The site on this tetratricopeptide repeat protein poses a problem of mixed chemistry. Its helices display leucine, methionine and aromatic side chains in among arginines, glutamates and small polar groups, so a binder has to cover greasy surface without stranding the charges beside it. The binder here is a helical minibinder of 84 residues. Every structure and every effect on binding described below is predicted by computer, not measured.

Target sequence: MLGLCVDWGGVNGREPNPEELVDLGLKSMRLGNVSGKVEDFIRGRKYIEKACELNDGRGCYLLGEFHKSGGGTVKKDLKKAIQYYVKACELNEMFGCLSLVSNSQINKQKLFQYLSKACELNSGNGCRFLGDFYENGKYVKKDLRKAAQYYSKACKLGEQEVCEALKEK

Starting binder, which serves as the first lead: MTREEREAERVVRRAARRMRKYRLSPEERERYLEHLLVFLYGSKNGPEAIRRLVKNYYPKVTNPKVKRLMQEALEDAERAERRR

The two are predicted to dock like this:
Amino acid sequence: MLGLCVDWGGVNGREPNPEELVDLGLKSMRLGNVSGKVEDFIRGRKYIEKACELNDGRGCYLLGEFHKSGGGTVKKDLKKAIQYYVKACELNEMFGCLSLVSNSQINKQKLFQYLSKACELNSGNGCRFLGDFYENGKYVKKDLRKAAQYYSKACKLGEQEVCEALKEK
Amino acid sequence: MTREEREAERVVRRAARRMRKYRLSPEERERYLEHLLVFLYGSKNGPEAIRRLVKNYYPKVTNPKVKRLMQEALEDAERAERRR
Repeated sequence: MLGLCVDWGGVNGREPNPEELVDLGLKSMRLGNVSGKVEDFIRGRKYIEKACELNDGRGCYLLGEFHKSGGGTVKKDLKKAIQYYVKACELNEMFGCLSLVSNSQINKQKLFQYLSKACELNSGNGCRFLGDFYENGKYVKKDLRKAAQYYSKACKLGEQEVCEALKEK
Repeated sequence: MTREEREAERVVRRAARRMRKYRLSPEERERYLEHLLVFLYGSKNGPEAIRRLVKNYYPKVTNPKVKRLMQEALEDAERAERRR
């Protein structure tokens, strides 16, 4: 009959927003580091998982870190880490994109596909890093015209530092 | 330097290079430091890396939340070392 939301026991206010879920997750992880109790790490991971489920880029990035290092009681799994970094980058979380571009184990063709998809999904940071590739000739032939096109899109998507760099001509 | 100290120095050096190479904004740097502190607790060379990270960056951090986290991280690292 009531397949609706299940109350969390006595909650009369609003549920935590994704940013609050990330903060709760980090606090729980800190408590786990001090206490040594596995339930503190599990609770922290579950808060972060919920944040990522609600499309919080920081939450997705942190899940990527857990899978990279085995934190939050998950097994180390680099393929899952990359999947979460891709989602974080698509959600315009800078550290998701950064973790992809700084990972020497990712095939350059796949890296380009990940950033292109992120930019297509209007991730300003995805577009910013594609611009960097064309500006410096990294993984692609240097092409300042294409770099400017990607930087312009990143600027329009709210990457203010990129806007300022374009004006410095 | 001990092996733990060398490993801790490498962590701090890598963080500095990453923040510089990718031109992180002041706010992005402070978020990065926040996340790095959390993961250093669970690491093999965590306490020494935390001490070095706080020494290098505490004077530069402006966000009160991050400053408080650094103070707490340092205290927790010292407590964890005594329990070993």

The predicted affinity of the Y32T and L69Y variant, set against the starting design, comes out behind. In the starting binder, Tyr32 in the second helix rests on target Phe95, and Leu69 in the fourth helix lies against target Arg30. The variant cannot be placed on the target with confidence, so its contacts are unknown. Trading an aromatic ring for a small threonine may uncover Phe95, but either swap could be responsible, and neither is kept.

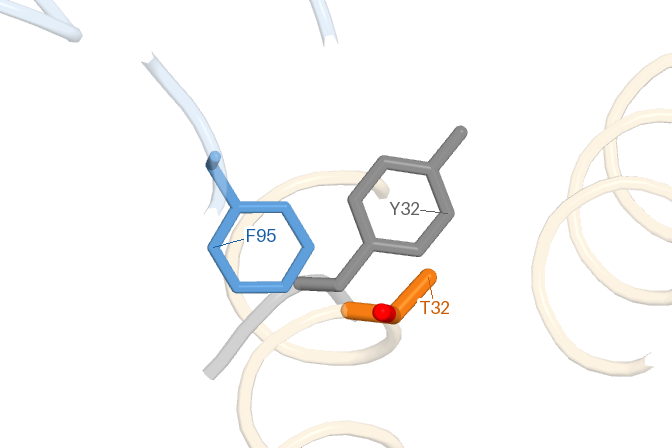
Y32T beside target Phe95, with the old side chain in gray, the new one in orange and the target in blue. Only one of the repeated predictions is pictured each time, with dashes for its possible hydrogen bonds; the text goes by what most predictions agree on, which may be fewer bonds.

The binder takes two swaps, L24F and H35D, and the predicted outcome for binding is essentially no change. Binder Phe24, in a loop, keeps the leucine's contacts with target Met94 and Phe95 and also reaches Leu98. Binder Asp35, in the second helix, turns a hydrogen bond to target Arg58 into a salt bridge but gives up packing against Tyr61. Elsewhere, binder Arg18 loses its hydrogen bond to target Ser102. Gains and losses may cancel, and the starting design remains the current lead.

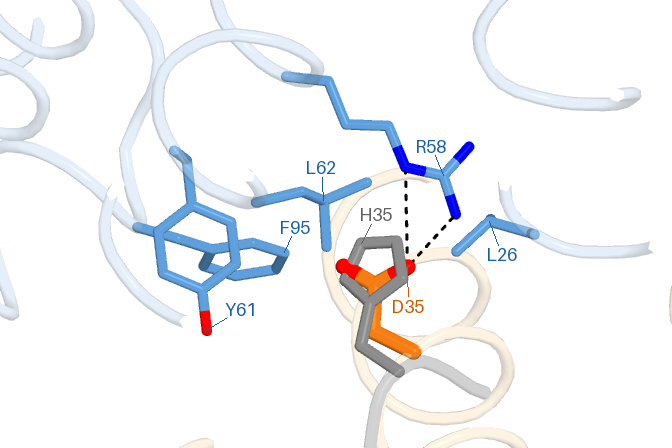
H35D among target Leu26, Arg58, Tyr61, Leu62 and Phe95.

Applied together, R18L and Y22W are predicted to be highly beneficial for binding. Both sit in the binder's first helix. Tyr22 lies against target Leu98, Val101, Ser102 and Phe129, whereas Trp22 settles on Phe95 and Leu98 and hydrogen bonds to Ser102. Binder Leu18 loses the arginine's bond to that serine and finds no lasting partner. The whole binder shifts, bringing its Val38 onto target Leu62 and its Tyr41 onto target Leu26, with a backbone hydrogen bond to Asn33. An indole plausibly suits this spot by offering a broad nonpolar face along with a hydrogen bond donor, although the swaps are not tested separately. This variant becomes the current lead.

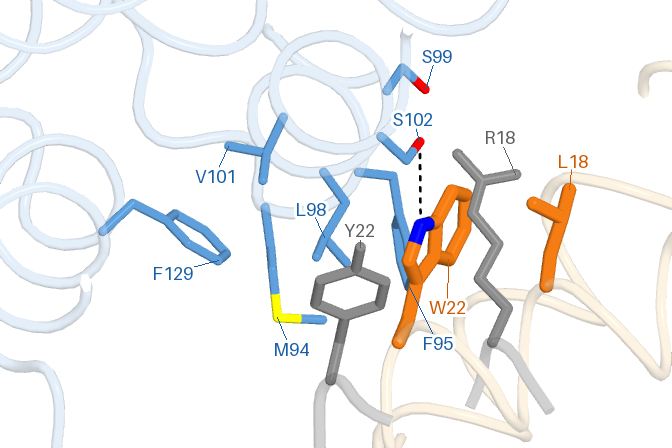
Y22W and R18L near target Phe95, Leu98, Val101, Ser102 and Phe129.

Probably, L18R with E30D leaves the binder holding the target more tightly, as modelled. Restored in the shifted pose, binder Arg18 hydrogen bonds to target Tyr61 and forms a salt bridge with Glu65, despite the nearby positive charge of target Lys68. Binder position 30, in the second helix, has no persistent contact as either glutamate or aspartate. The contacts point to the arginine, whose polar interactions leucine cannot supply, but do not rule out an indirect effect of Asp30. Both swaps are carried forward.

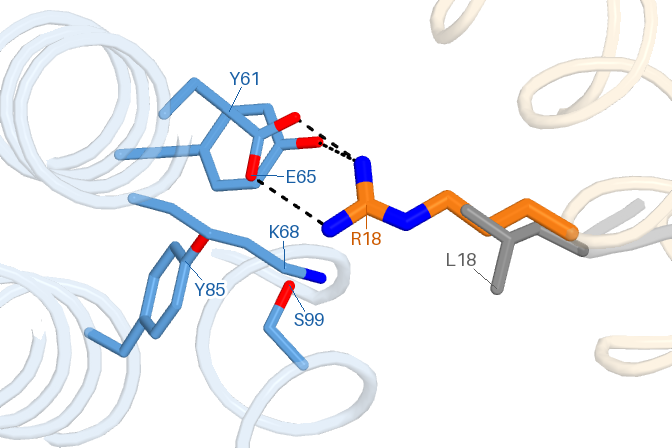
L18R with target Tyr61, Glu65, Lys68, Tyr85 and Ser99.

The sequence containing Y41D is predicted to bind far more loosely than the current lead. Binder Tyr41, in the second helix, spreads across target Leu26, Met29, Arg30 and Asn33 and makes a backbone hydrogen bond to Asn33. Aspartate retains only the packing against Met29 and Arg30, and forms no salt bridge with that arginine. This patch appears to reward a large ring more than a short, complementary charge. Tyr41 stays.

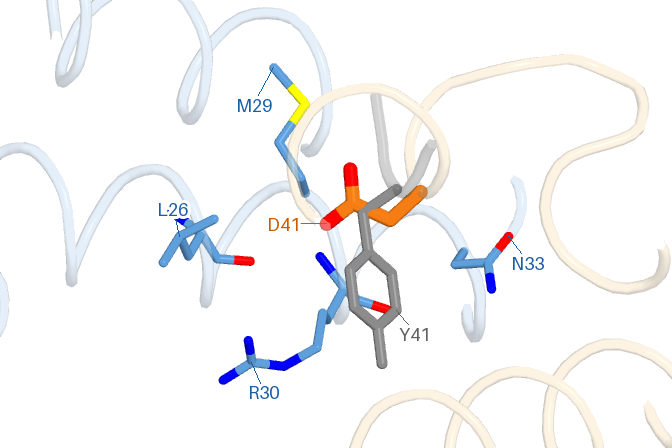
Y41D against target Leu26, Met29, Arg30 and Asn33.

The expected effect of V38Y with G46S is that binding gets neither stronger nor weaker. Binder Tyr38, in the second helix, keeps the valine's contacts with target Leu26 and Leu62 and extends to target Val22. In the binder's third helix, Gly46 only grazes target Asn33, and serine makes no stable contact. Position 38 seems to have room for a larger side chain without needing one. The current lead is unchanged.

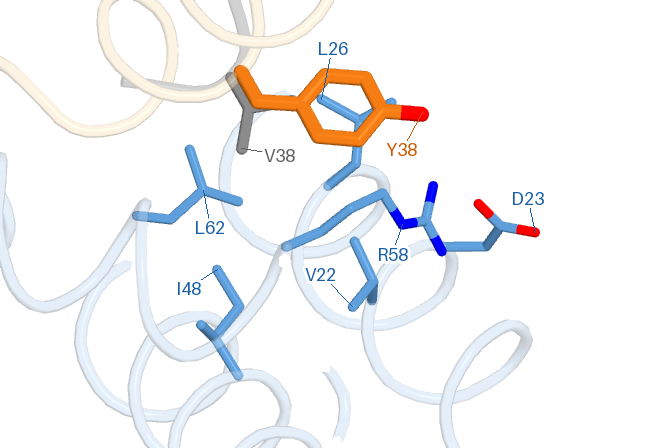
V38Y with target Val22, Asp23, Leu26, Ile48, Arg58 and Leu62.

The computed affinity of the W22Y and P47E variant, set against the current lead, comes out far behind. The swaps remove binder Trp22 from target Phe95, Leu98 and Ser102, and binder Pro47, in the third helix, from target Asn33. No reliable bound arrangement emerges. Since the starting design does dock with Tyr22, the charge introduced at position 47 may share the blame. Both swaps are dropped.

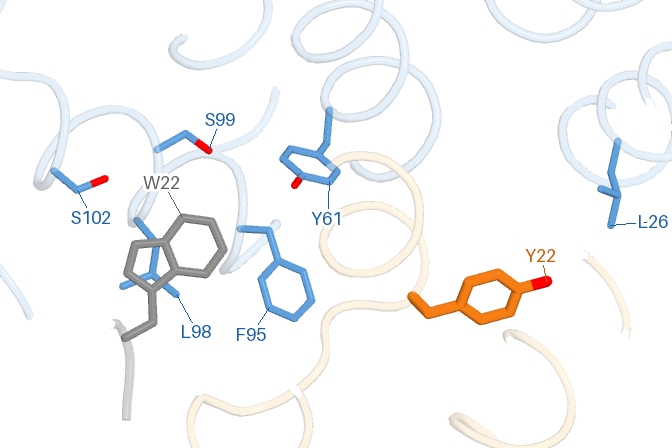
W22Y, with the variant laid onto the earlier design's pose, near target Phe95, Leu98, Ser99 and Ser102.

The binder is changed by R18L and Y41P, and the predicted outcome is a steep decline in binding. Binder Leu18 gives up the polar bonds to target Tyr61 and Glu65 and merely brushes Ser102, while binder Pro41 touches only target Asn33. The pose moves, separating binder Val38 from target Leu62 and breaking the backbone hydrogen bond between binder Gly42 and target Gly72. Leu18 has already appeared in an improved design, so suspicion falls more on proline, which lacks both the aromatic ring and the amide hydrogen that a helix uses. The current lead stands.

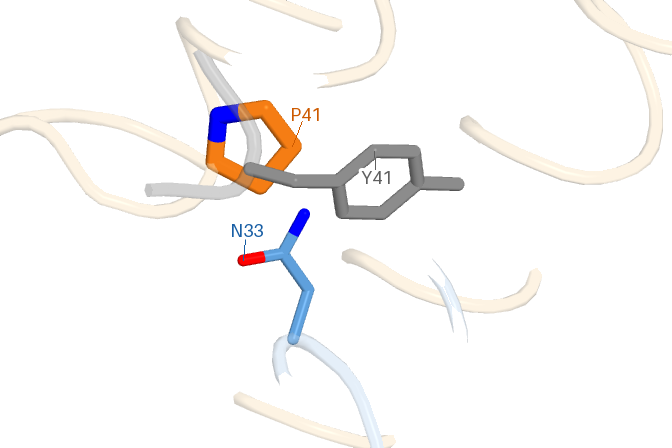
Y41P beside target Asn33, with the old binder laid onto the new pose.

Applied to the current lead, K44E and L69S are predicted to be strongly detrimental to binding. Binder Lys44, in a loop, only skims target Gly72, and binder Leu69 now has just a glancing contact with target Leu26. Neither replacement engages the target steadily, and such small losses do not explain so large a drop. An effect on the binder's own fold or charge balance is possible. The variant is set aside.

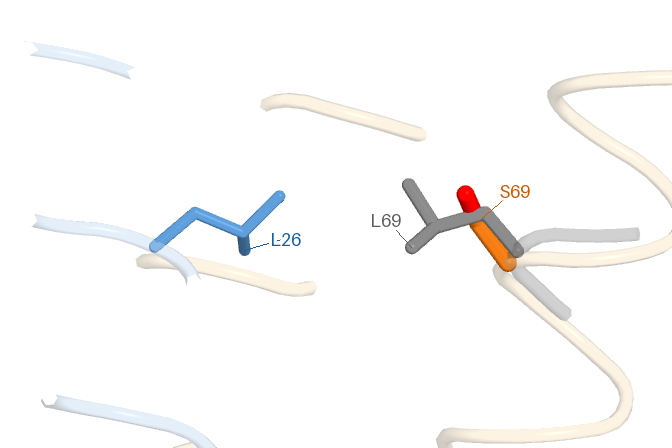
L69S near target Leu26.

G42V with S43L probably leaves the binder attached less tightly, according to the prediction. Binder Gly42, at the end of the second helix, makes a hydrogen bond from backbone to backbone with target Gly72. Valine loses that bond while gaining contact with target Met29, Phe41, Phe66 and Gly71. In the adjoining binder loop, position 43 trades a faint touch on target Gly72 for one on Ser69. The added nonpolar contact does not appear to pay for the lost backbone pairing, and neither swap is kept.

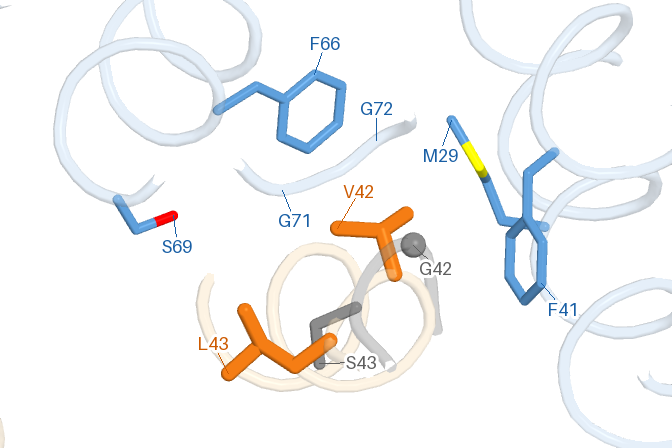
G42V and S43L among target Met29, Phe41, Phe66, Ser69, Gly71 and Gly72.

The sequence containing G42L alone is computed to bind much more loosely. Binder Leu42 presses against target Met29, Phe41, Phe66 and Gly72, and again the backbone bond to Gly72 disappears. So do the hydrogen bonds from binder Tyr41 to target Asn33 and from binder Arg18 to target Tyr61. This swap isolates position 42, and suggests that glycine permits a close approach that a bulky side chain obstructs, however hydrophobic its surroundings. Gly42 stays.

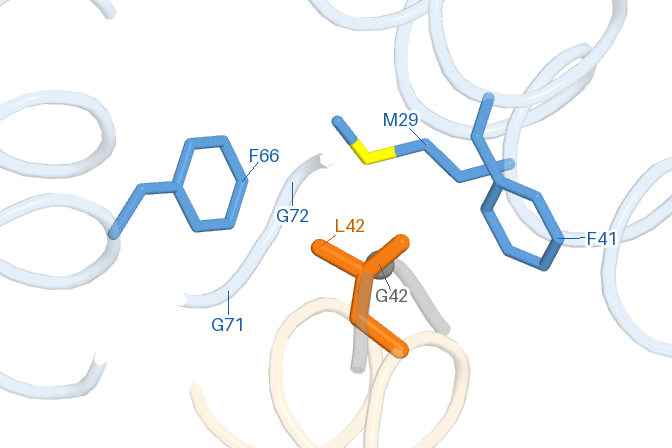
G42L among target Met29, Phe41, Phe66, Gly71 and Gly72.

The likely effect of P47L is that modelled binding gets stronger. Leucine at binder position 47 lies against target Asn33, just as proline does. No new contact appears, and binder Tyr41 actually loses its packing against target Met29 and Asn33, so the contacts do not account for the gain. Leucine may fit the surface more comfortably or alter how the third helix begins. The variant becomes the current lead.

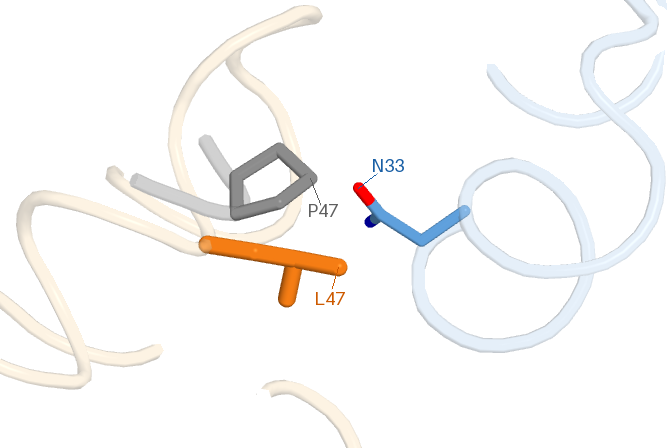
P47L beside target Asn33.

Set against the current lead, the W22D and Y41F variant comes out far behind in predicted affinity. Binder Asp22 still touches target Leu98 but loses Phe95 and the hydrogen bond to Ser102, and binder Arg18 loses its salt bridge with target Glu65. Binder Phe41 preserves the tyrosine's contacts, including the backbone bond to target Asn33, and adds Met29. The likelier cause is therefore a small, charged group on the nonpolar patch that tryptophan covers. Neither swap goes forward.

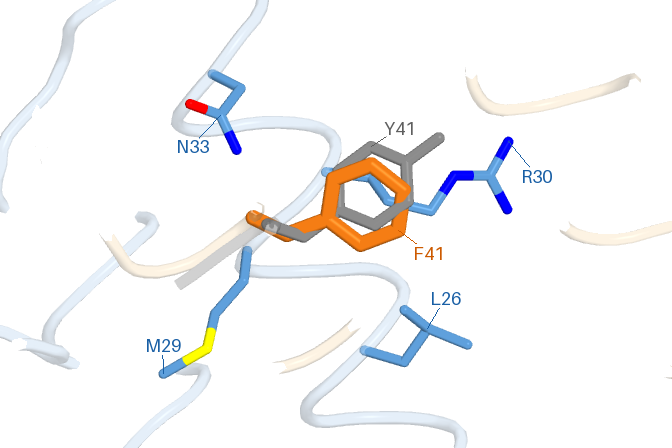
Y41F against target Leu26, Met29, Arg30 and Asn33.

A single swap is made, E28D, and the computed outcome for binding is no real change. Binder Glu28, early in the second helix, leans on target Met94 and sits near the similarly charged target Glu161. The shorter aspartate keeps the former contact and escapes the latter. That repulsion apparently costs little, and the current lead keeps Glu28.

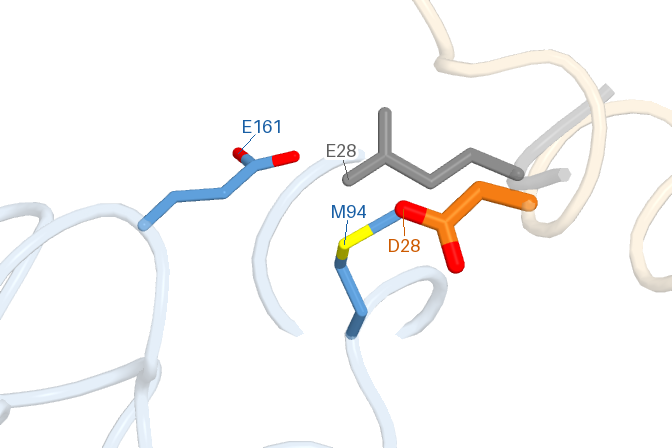
E28D with target Met94 and Glu161.

Together, W22H and L69Y are predicted to be very detrimental to binding. Binder His22 reaches target Leu98 but neither Phe95 nor Ser102, and the salt bridge from binder Arg18 to target Glu65 is lost again. Binder Tyr69 gains a hydrogen bond to target Asp23 and packs against Leu26, which does not rescue the variant. The losses mirror those with Asp22, suggesting that a small aromatic ring cannot stand in for the indole, although a cost from Tyr69 is not excluded. The current lead is retained.

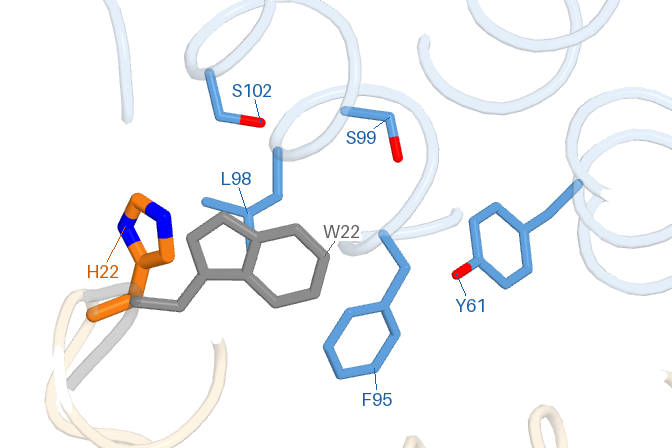
W22H near target Tyr61, Phe95, Leu98, Ser99 and Ser102.

W22E with Y41R is expected to leave the binder holding the target far less tightly. In the current lead, binder Trp22 covers target Phe95 and Leu98, while binder Tyr41 covers target Leu26 and Arg30. With both rings replaced by charges, the variant has no dependable placement. Glutamate would face nonpolar surface and arginine would approach another arginine, but this is inferred from the lead's geometry. Both swaps are discarded.

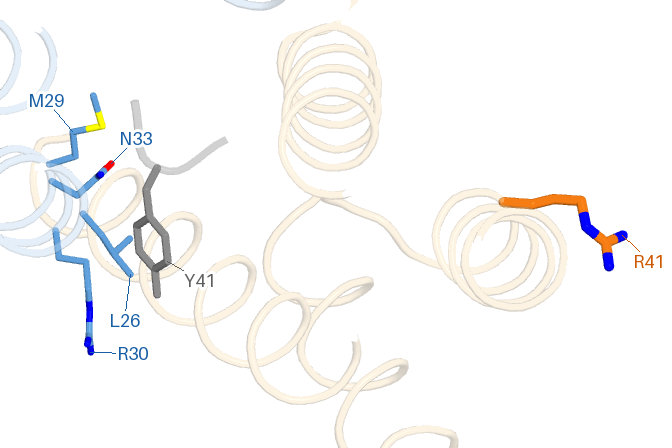
Y41R, with the variant laid onto the earlier design's pose, against target Leu26, Met29, Arg30 and Asn33.

The sequence containing L47N is predicted to bind far more loosely. Binder Leu47 contacts only target Asn33, yet asparagine in its place leaves the whole bound arrangement uncertain. That modest contact hardly explains the size of the loss. Taken with the variant carrying Glu47, the result suggests that this position prefers a nonpolar side chain even opposite a polar residue, perhaps partly for the binder's own structure. Leu47 stays.

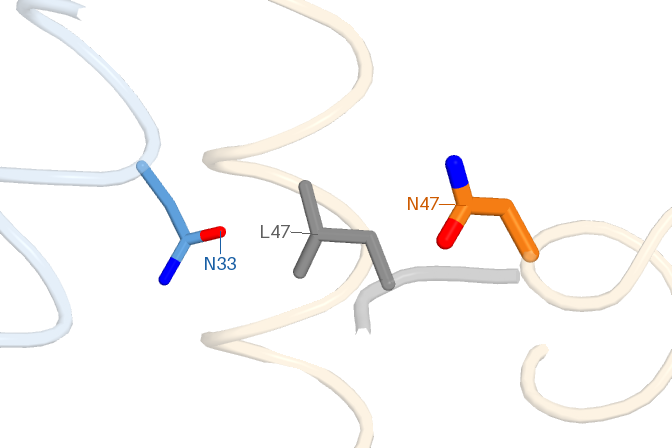
L47N, with the variant laid onto the earlier design's pose, beside target Asn33.

The predicted effect of E28T with H35R is that binding gets neither stronger nor weaker. Binder Thr28 stays on target Met94, adds Phe95 and removes the negative charge near Glu161. Binder Arg35 keeps the histidine's packing against target Arg58, Tyr61 and Phe95, and gains a salt bridge with Glu93 at the price of a positive charge beside Arg58. Attraction and repulsion may offset each other, and neither swap is adopted.

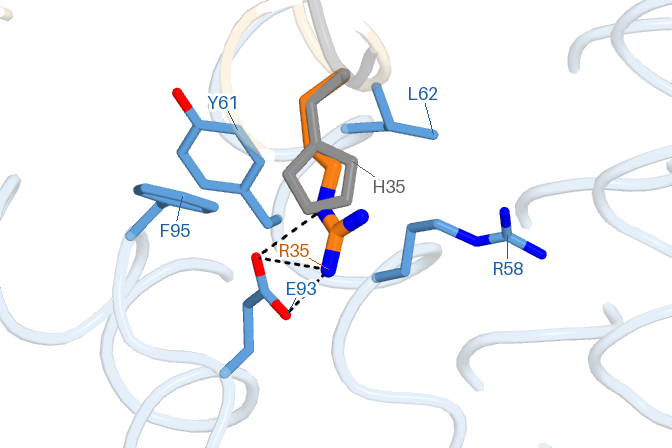
H35R among target Arg58, Tyr61, Leu62, Glu93 and Phe95.

The best design overall carries Y22W, E30D and P47L, with Arg18 back as it began. It is predicted to bind far better than the starting design, and its interface is modelled with confidence.

Final sequence: MTREEREAERVVRRAARRMRKWRLSPEERDRYLEHLLVFLYGSKNGLEAIRRLVKNYYPKVTNPKVKRLMQEALEDAERAERRR

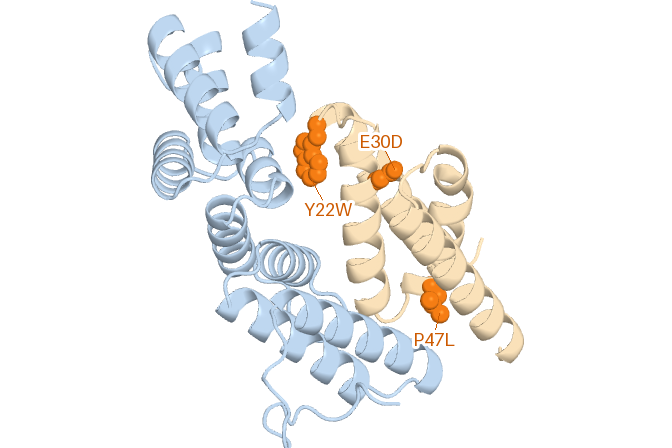
The whole final complex, with the target in pale blue, the binder in pale orange and the side chains that differ from the start as orange spheres.

The predictions favor a binder that covers both nonpolar patches of this target with large rings. At binder position 22 that means tryptophan, lying on target Phe95 and Leu98 and hydrogen bonding to Ser102. At binder position 41 it means an aromatic residue such as tyrosine across target Leu26 and Arg30. Between these anchors, binder Leu24, Arg31, Tyr32 and His35 surround target Phe95, binder Val38 meets target Leu26 and Leu62, and binder Phe39 rests on target Glu65, Phe66 and Ser69. The favored design also has arginine at 18 to pair with target Tyr61 and Glu65, glycine at 42 to let the backbone reach target Gly72, and leucine at 47 against target Asn33, while binder Glu72 and Asp76 form salt bridges with target Arg30.

Binder positions 24, 28, 35 and 38 appear to tolerate the alternatives tried, mostly in pairs, without predicted gain. The changes to avoid are small or charged residues at 22 and 41, proline at 41, bulk at 42 and polar residues at 47, and every variant that replaces Leu69 also fares worse, though always alongside another swap. Extra contacts alone do not raise predicted affinity here, and the computed preference is for keeping the aromatic anchors and the close backbone approach intact.